The starting design is a nanobody with no reliable predicted position on its target, bovine von Willebrand factor A domain-containing protein 7 (VWA7). All structures and binding outcomes here are computed, not measured.

Target sequence: ASSLSFVLDTTGSMGEEINAAKIQARHIVEQRRGTPMEPTQYVLVPFHDPGFGPVFTTSDPDSFWQQLNEMHALGGGDEPEMCLSALELALLHTPPLSDIFVFTDASPKDAFLTNRVESLTQERRCRVTFLVTEDPSRAQGRARREVLSPLRFEPYEAVALASGGEVIFTEDQYIQDVAAIVGDSIADLVTLPL

Starting nanobody: QLQLVESGGGLVQPGGSLRLSCAASGFTFSYYGMAWVRQPHGKGLEYIATISGSGSRTYYSDSVKGRFTISRDNAKNTLYLQMNSLKPEDTAMYYCATPRWSIGGWEDYKGQGTQVTVSS

Backbone model:
């Protein structure tokens, strides 16, 4: 059994990213319908500052789509966010050999979880792909603040690499197109001959 | 225990070249991005180059772009900085850095550094 799992940053700036997750989910579900790779479970874990969760799980793609449609940006916290806590929770509820997609515009507040999450992705054999709507080089001129390290997204890179996934940096105006392309690419992987 | 050891610094004439190395241990090197950071005497730190864990993504500050090249050899757990067309303003202590995370936050870990002096 496989899952399609989403970890969504729901802070106030994330409207485009929530729409991108909806588009990506539709592409994956439609392309896998009627095949052995059709997901049997769907997992959704929202996060924001200071909170994350709850976990939503369903076996019904229509219920999953409805939950995504009711998702809206929550006001609240500033960067950084509790992304790795939400991802840990998603991994604990995602069956093996599943794809997990993470949408955020922020570096992790909870980077101390990086090694645990790396281990979980390998133990659960899940592939984690991050779609990040931010420029990691935004270290801002000669007056750079120490809290804006260009390495601040490296926890996501470490988790993605450990899981066999990737981190994709893009912009708000492109995130929906990028999510669709990533969804199409992931859906095609099972059909490639060796 | 995480450890970063820089080497390869020295005295060089303007227009010259130098290659810095950073030996890493105590963590899975290929999973983490790395940076070169420099500090001129009595001045603040400047991030000059970064490279992703796989080596596929790099960034350079405007002050070194076109002159310096960051690279890594994941089989040897070693980070490199090739510095060409060196200028007196490149004189600084050079550190390699990697992200460190612990309970309570995020901070880049740096080695002890290697001195580069560019003078005529």
């Amino acid at each position: 059994a496989s899952s399609l799992s989403f970890v969504l940053d729901t802070t106030g700036s994330m409207g485009e990213e929530i729409n991108a997750a909806k588009i990506q989910a539709r592409h994956i579900v439609e392309q896998r319908r009627g095949t052995p790779m059709e997901p049997t479970q769907y997992v959704l874990v929202p996060f924001h500052d200071p909170g994350f969760g709850p976990v939503f799980t369903t076996s019904d793609p229509d219920s999953f789509w409805q939950q995504l449609n009711e998702m809206h940006a929550l006001g609240g916290g500033d960067e950084p966010e509790m992304c790795l806590s939400a991802l840990e929770l998603a991994l604990l509820h995602t069956p093996p050999l599943s794809d997990i997609f993470v949408f955020t515009d922020a570096s992790p507040k909870d980077a101390f979880l990086t090694n645990r999450v790396e281990s979980l992705t390998q133990e659960r054999r899940c592939r984690v792909t991050f779609l990040v709507t931010e420029d990691p080089s935004r270290a801002q001129g000669r007056a750079r603040r120490e809290v804006l390290s260009p390495l601040r997204f490296e926890p996501y890179e470490a988790v993605a690499l450990a899981s066999g996934g990737e981190v994709i940096f893009t912009e708000d105006q492109y995130i929906q197109d990028v999510a669709a392309i990533v969804g199409d690419s992931i859906a095609d992987l099972v059909t490639l001959p060796l | 225990q995480l450890q970063l050891v820089e080497s390869g610094g020295g005295l060089v004439q303007p227009g010259g070249s130098l290659r810095l190395s950073c030996a890493a241990s105590g963590f899975t090197f290929s999973y983490y991005g790395m940076a070169w950071v420099r500090q001129p005497h009595g001045k603040g730190l400047e991030y000059i180059a970064t490279i992703s864990g796989s080596g596929s993504r790099t960034y350079y500050s405007d002050s070194v772009k076109g002159r310096f090249t960051i690279s890594r050899d994941n089989a040897k757990n070693t980070l490199y900085l090739q510095m060409n067309s060196l200028k007196p303003e490149d004189t600084a202590m050079y550190y390699c850095a990697t992200p460190r995370w612990s309970i309570g936050g995020w901070e880049d870990y740096k080695g002890q550094g290697t001195q580069v002096t560019v003078s005529s």

Numbering runs sequentially along each chain rather than following an antibody scheme. Each round mutates the template, meaning the best design so far.

## Round 1: Positions 50 and 101

The binding prediction for p.Thr50Met, just before the nanobody's CDR2 loop, and p.Trp101Tyr, in CDR3, is no change. A longer, greasier side chain and a smaller aromatic one leave the binder without a settled position, so the template stays.

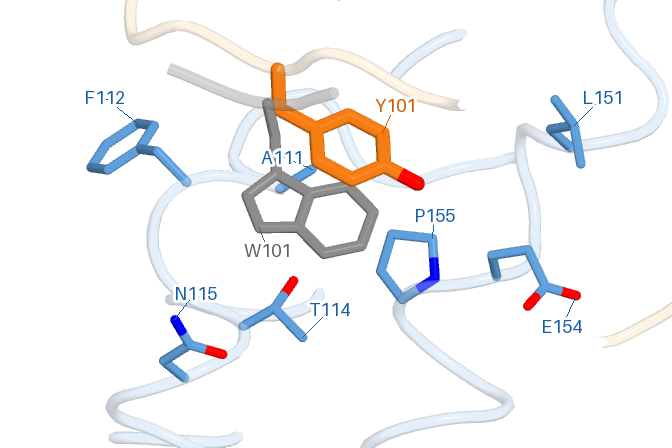
The p.Trp101Tyr site, with the old side chain gray, the new one orange, and target residues including Ala111, Thr114 and Pro155 blue. Here and below, any dashes link polar atoms that lie close in one sampled model; only those that persist from model to model count as bonds in the text.

## Round 2: Positions 61, 101 and 104

With p.Ser61Ala in the framework and p.Trp101Tyr and p.Gly104Asp in CDR3, the complex is predicted to form as poorly as before. Neither design docks reliably enough to compare contacts, and the mutations are dropped.

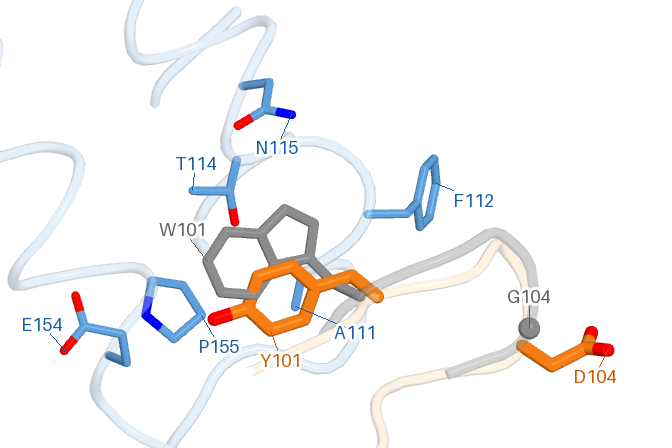
The p.Trp101Tyr and p.Gly104Asp sites with target Ala111, Phe112 and Pro155.

## Round 3: Positions 31, 50 and 101

Predicted binding after p.Tyr31Lys in CDR1, p.Thr50Met and p.Trp101Tyr is far better than the template's. The binder now has a defined site. Its Lys31 forms a salt bridge with target Glu118, Met50 rests against target Pro150 and Leu151, and Tyr101 meets target Ala111, Thr114 and Pro155.

Only Lys31 separates this design from that of round 1, so it makes the difference in this background, plausibly through charge pairing. Whether it would suffice alone is untested. All three mutations carry forward.

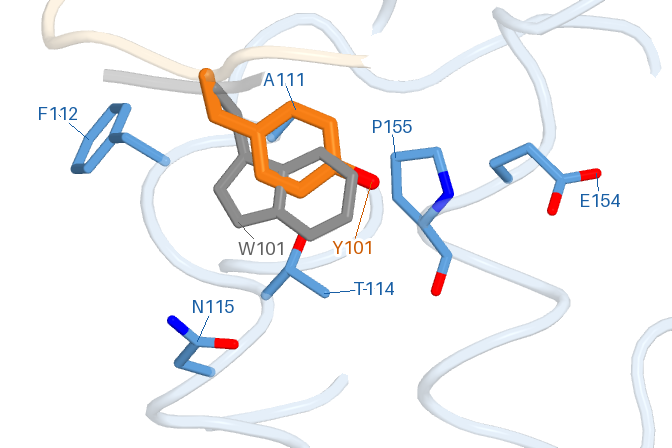
The p.Trp101Tyr site with target Ala111, Thr114 and Pro155.

## Round 4: Position 35

Carrying p.Ala35Gly, just after CDR1, the modelled complex appears far less stable than the template's. The alanine's methyl group lies against target Leu151, and without it the binder has no dependable placement. Glycine probably leaves a hydrophobic gap and may also loosen the strand. Ala35 stays.

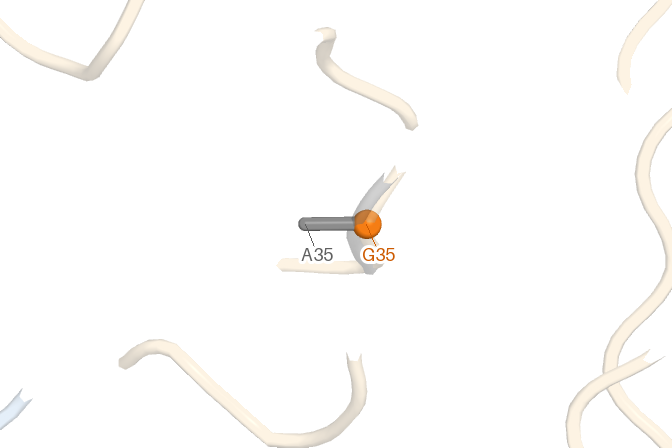
The p.Ala35Gly site, with the old binder laid onto the new pose and no target residue close enough to draw.

## Round 5: Positions 50, 52 and 61

With p.Met50Leu, p.Ser52Arg and p.Ser61Ala, in and around CDR2, the binder is greatly impaired in predicted binding. In the template, Met50 covers target Pro150 and Leu151, Ser52 grazes target Glu154, and Ser61 has no lasting partner. The variant no longer docks consistently and is dropped. Branched leucine may fit less well than flexible methionine, but no mutation is isolated here.

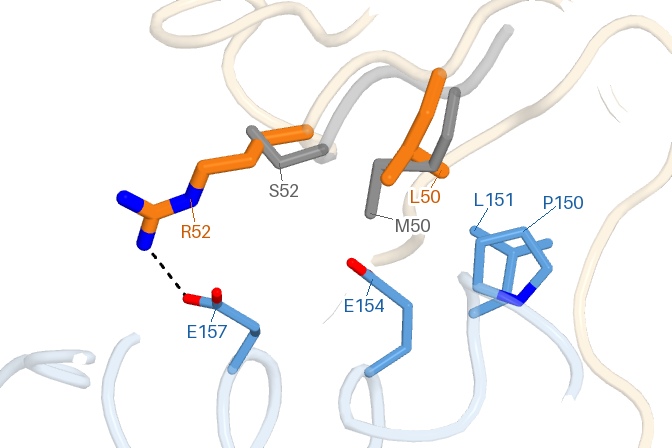
The p.Met50Leu and p.Ser52Arg sites with target Pro150, Leu151, Glu154 and Glu157.

## Round 6: Position 105

The computed binding call for p.Gly105Val in CDR3 is a large loss. Gly105 makes no regular target contact, so contacts do not explain why the variant loses its docking position. The template is unchanged.

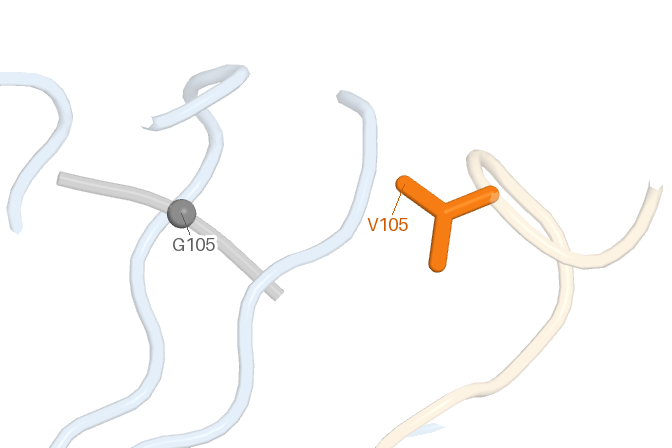
The p.Gly105Val site, with the old binder overlaid on the new pose and no target residue near enough to show.

## Round 7: Positions 52, 53 and 104

Upon p.Ser52Arg, p.Gly53Tyr and p.Gly104Asn, the complex is expected to form far more readily. In CDR2, Ser52 and Gly53 only brush target Glu154, whereas Arg52 forms a salt bridge with target Glu157 and Tyr53 leans on target Leu161. In CDR3, Asn104 gives up glycine's faint touch on target Phe112. Binder Ile103 also leaves that ring, and Tyr59 shifts from target Pro150 to Pro136.

The larger CDR2 side chains plausibly suit a target helix that offers both an acid and a hydrophobic patch. Arg52 also appears in round 5, however, so any benefit depends on its company. All three mutations enter the template.

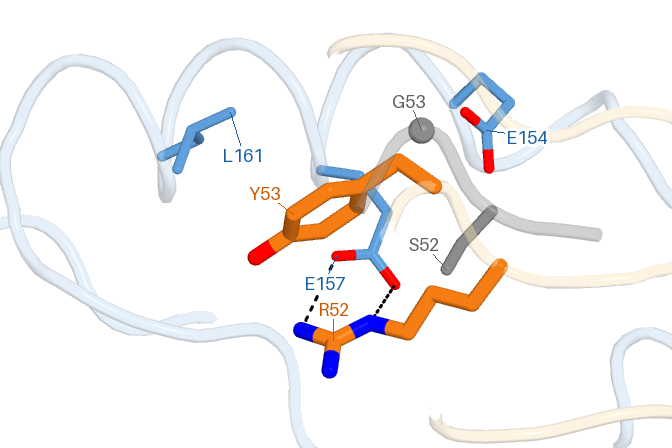
The p.Gly53Tyr and p.Ser52Arg sites with target Glu154, Glu157 and Leu161.

## Round 8: Positions 57, 59, 98, 106 and 108

Modelled binding after p.Arg57Leu, p.Tyr59Met, p.Thr98Trp, p.Trp106Gln and p.Asp108Thr is far worse than the template's. Around CDR2, the template's Arg57 pairs with target Glu157, and Tyr59 lies on target Pro136 and Ser137. In CDR3, Thr98 skims target Leu151, Trp106 spans target Ala111, Thr114, Glu154 and Pro155, and Asp108 hydrogen-bonds to target Ser149 while touching Leu151.

The variant finds no clear placement and is discarded. Disturbing so much of the interface probably explains this, though the blame cannot be divided.

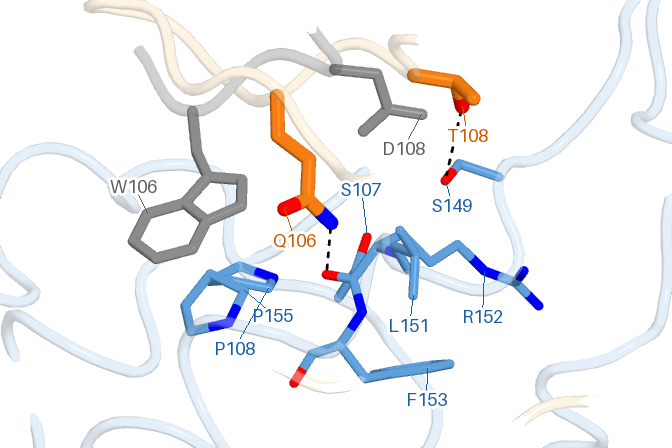
The p.Trp106Gln and p.Asp108Thr sites with target Ser149, Leu151 and Pro155.

## Round 9: Positions 33, 53, 59 and 106

Carrying p.Gly33Lys, p.Tyr53Ile, p.Tyr59Phe and p.Trp106Tyr, the predicted complex appears far less stable. The template's Gly33, in CDR1, hydrogen-bonds through its backbone to target Glu154, a close approach that lysine could crowd. Tyrosine may cover less of the target than Trp106 does, and the side chains facing target Leu161 and Pro136 change too. With no trustworthy docked structure, these remain guesses. The template stands.

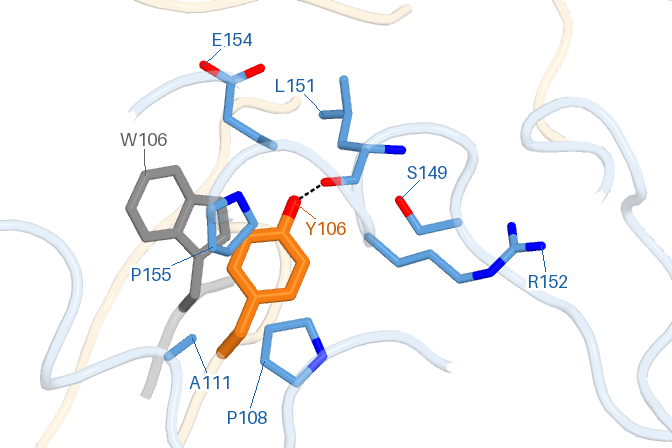
The p.Trp106Tyr site with target Ala111, Glu154 and Pro155.

## Round 10: Positions 30, 61, 102, 103 and 105

With p.Ser30Asp, p.Ser61Ala, p.Ser102Thr, p.Ile103Gly and p.Gly105Ile, the binder is slightly improved in predicted binding. None of these positions holds a target contact before or after, but binder Tyr101 gains a hydrogen bond to the backbone of target Phe112, perhaps through a small CDR3 rearrangement.

Isoleucine is tolerated at 105 here, so round 6 does not show that glycine is essential there. The new Gly103 might supply compensating flexibility. All five mutations are kept.

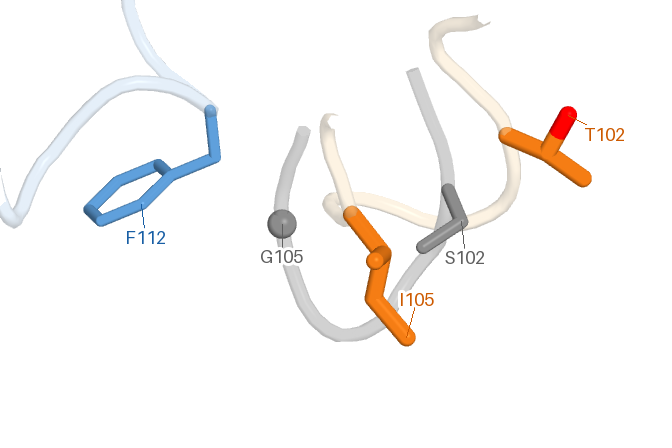
The p.Gly105Ile and p.Ser102Thr sites with target Phe112.

## Round 11: Position 104

The binding prediction for p.Asn104Phe is essentially no change. Phenylalanine settles against target Phe112, which asparagine only grazes. Binder Tyr101 trades its packing on that ring for target Thr114 and a hydrogen bond to the Asn115 backbone, while the backbone of binder Tyr60 bonds to target Ser137. The gains and losses may simply cancel, and Asn104 stays.

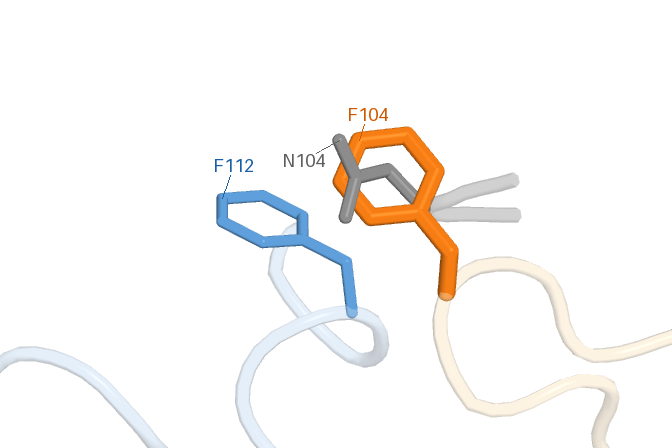
The p.Asn104Phe site with target Phe112.

## Round 12: Positions 99, 106 and 108

Upon p.Pro99His, p.Trp106Tyr and p.Asp108His, all in CDR3, the complex is predicted to form far less readily. The template's Pro99 fits against target Leu151 and Glu154, Trp106 bridges two target helices, and Asp108 bonds to target Ser149. The variant has no well-defined position and is dropped. Histidines may be too bulky around target Leu151, and tyrosine too small to replace tryptophan.

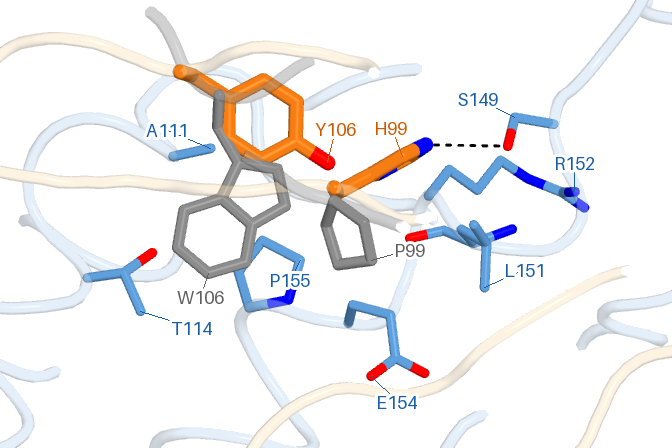
The p.Trp106Tyr and p.Pro99His sites with target Ala111, Leu151, Glu154 and Pro155.

## Round 13: Positions 30, 97 and 102

Computed binding after p.Asp30Ser, p.Ala97Val and p.Thr102Glu is better than the template's. At the base of CDR3, Val97 presses against target Leu151, which alanine hardly reaches. Positions 30 and 102 remain without steady partners.

Elsewhere, binder Arg52 gains a hydrogen bond to the backbone of target Val167, Asn104 meets target Phe112, and Tyr101 shifts its packing from target Phe112 to Thr114. Binder Asp108 stops packing against target Leu151. Better hydrophobic filling by valine is a reasonable but unisolated explanation. All three mutations carry forward, restoring the original Ser30.

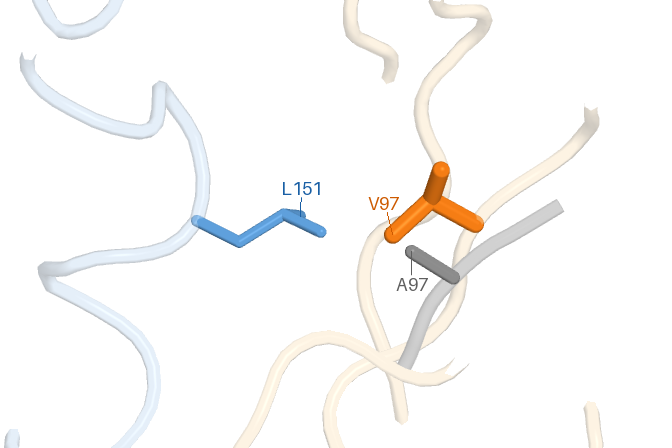
The p.Ala97Val site with target Leu151.

## Round 14: Positions 101 and 108

Carrying p.Tyr101Gln and p.Asp108Ser, the modelled complex appears far less stable than the template's. Gln101 keeps tyrosine's hydrogen bond to the backbone of target Phe112 and adds others at Thr114 and Asn115, but the shorter Ser108 loses the bond to target Ser149.

The contacts that binder Arg52, Val97 and Asn104 gain in round 13 also disappear. Instead, Lys31 and Arg52 form salt bridges with target Glu118 and Glu166, respectively, and Tyr53 meets target Leu161. The new contacts apparently cannot make up for the disturbed fit, and both mutations are dropped.

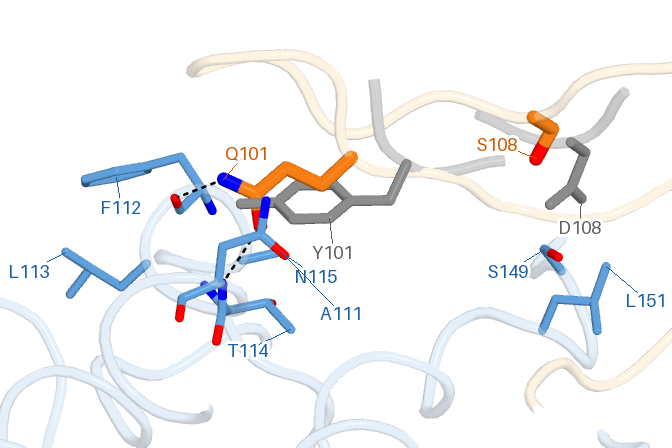
The p.Tyr101Gln and p.Asp108Ser sites with target Phe112, Thr114, Asn115 and Ser149.

## What the predictions favor

The best design is that of round 13, predicted to bind far better than the start. It carries p.Tyr31Lys, p.Thr50Met, p.Ser52Arg, p.Gly53Tyr, p.Ser61Ala, p.Ala97Val, p.Trp101Tyr, p.Ser102Glu, p.Ile103Gly, p.Gly104Asn and p.Gly105Ile.

Final nanobody: QLQLVESGGGLVQPGGSLRLSCAASGFTFSKYGMAWVRQPHGKGLEYIAMIRYSGSRTYYADSVKGRFTISRDNAKNTLYLQMNSLKPEDTAMYYCVTPRYEGNIWEDYKGQGTQVTVSS

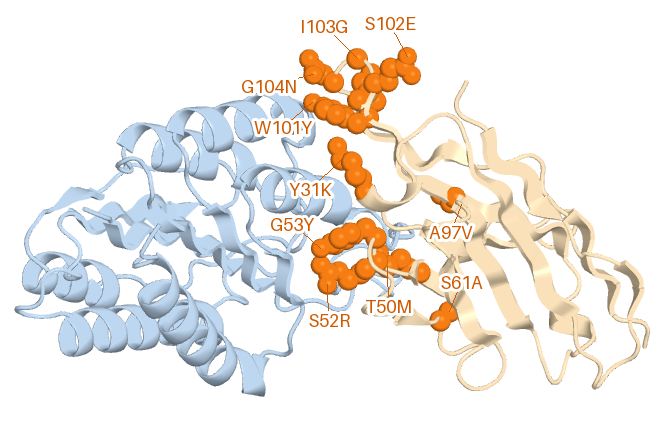
The final complex, with the target pale blue, the binder pale orange, and side chains that differ from the start as orange spheres.

The predictions favor a snug hydrophobic cradle for the target's Pro150 and Leu151, built from binder Ala35, Tyr47, Met50, Val97 and Pro99. Beside it, they favor aromatic side chains: Tyr101 and Trp106 on the helical surface around target Thr114, and Tyr59 on target Pro136.

The favored polar anchors are Arg52 for target Glu157, the Gly33 backbone for target Glu154, and Asp108 for target Ser149. Lysine at 31 helps establish the predicted site, although it ends up against target Leu161 rather than in its first salt bridge.

The predictions argue against trimming Ala35 or introducing Val105 alone. Replacing Met50, Trp106 or Asp108 also looks risky, though that evidence comes only from combined mutations. Extra hydrogen bonds and salt bridges appear to be a poor trade when they disturb the established fit.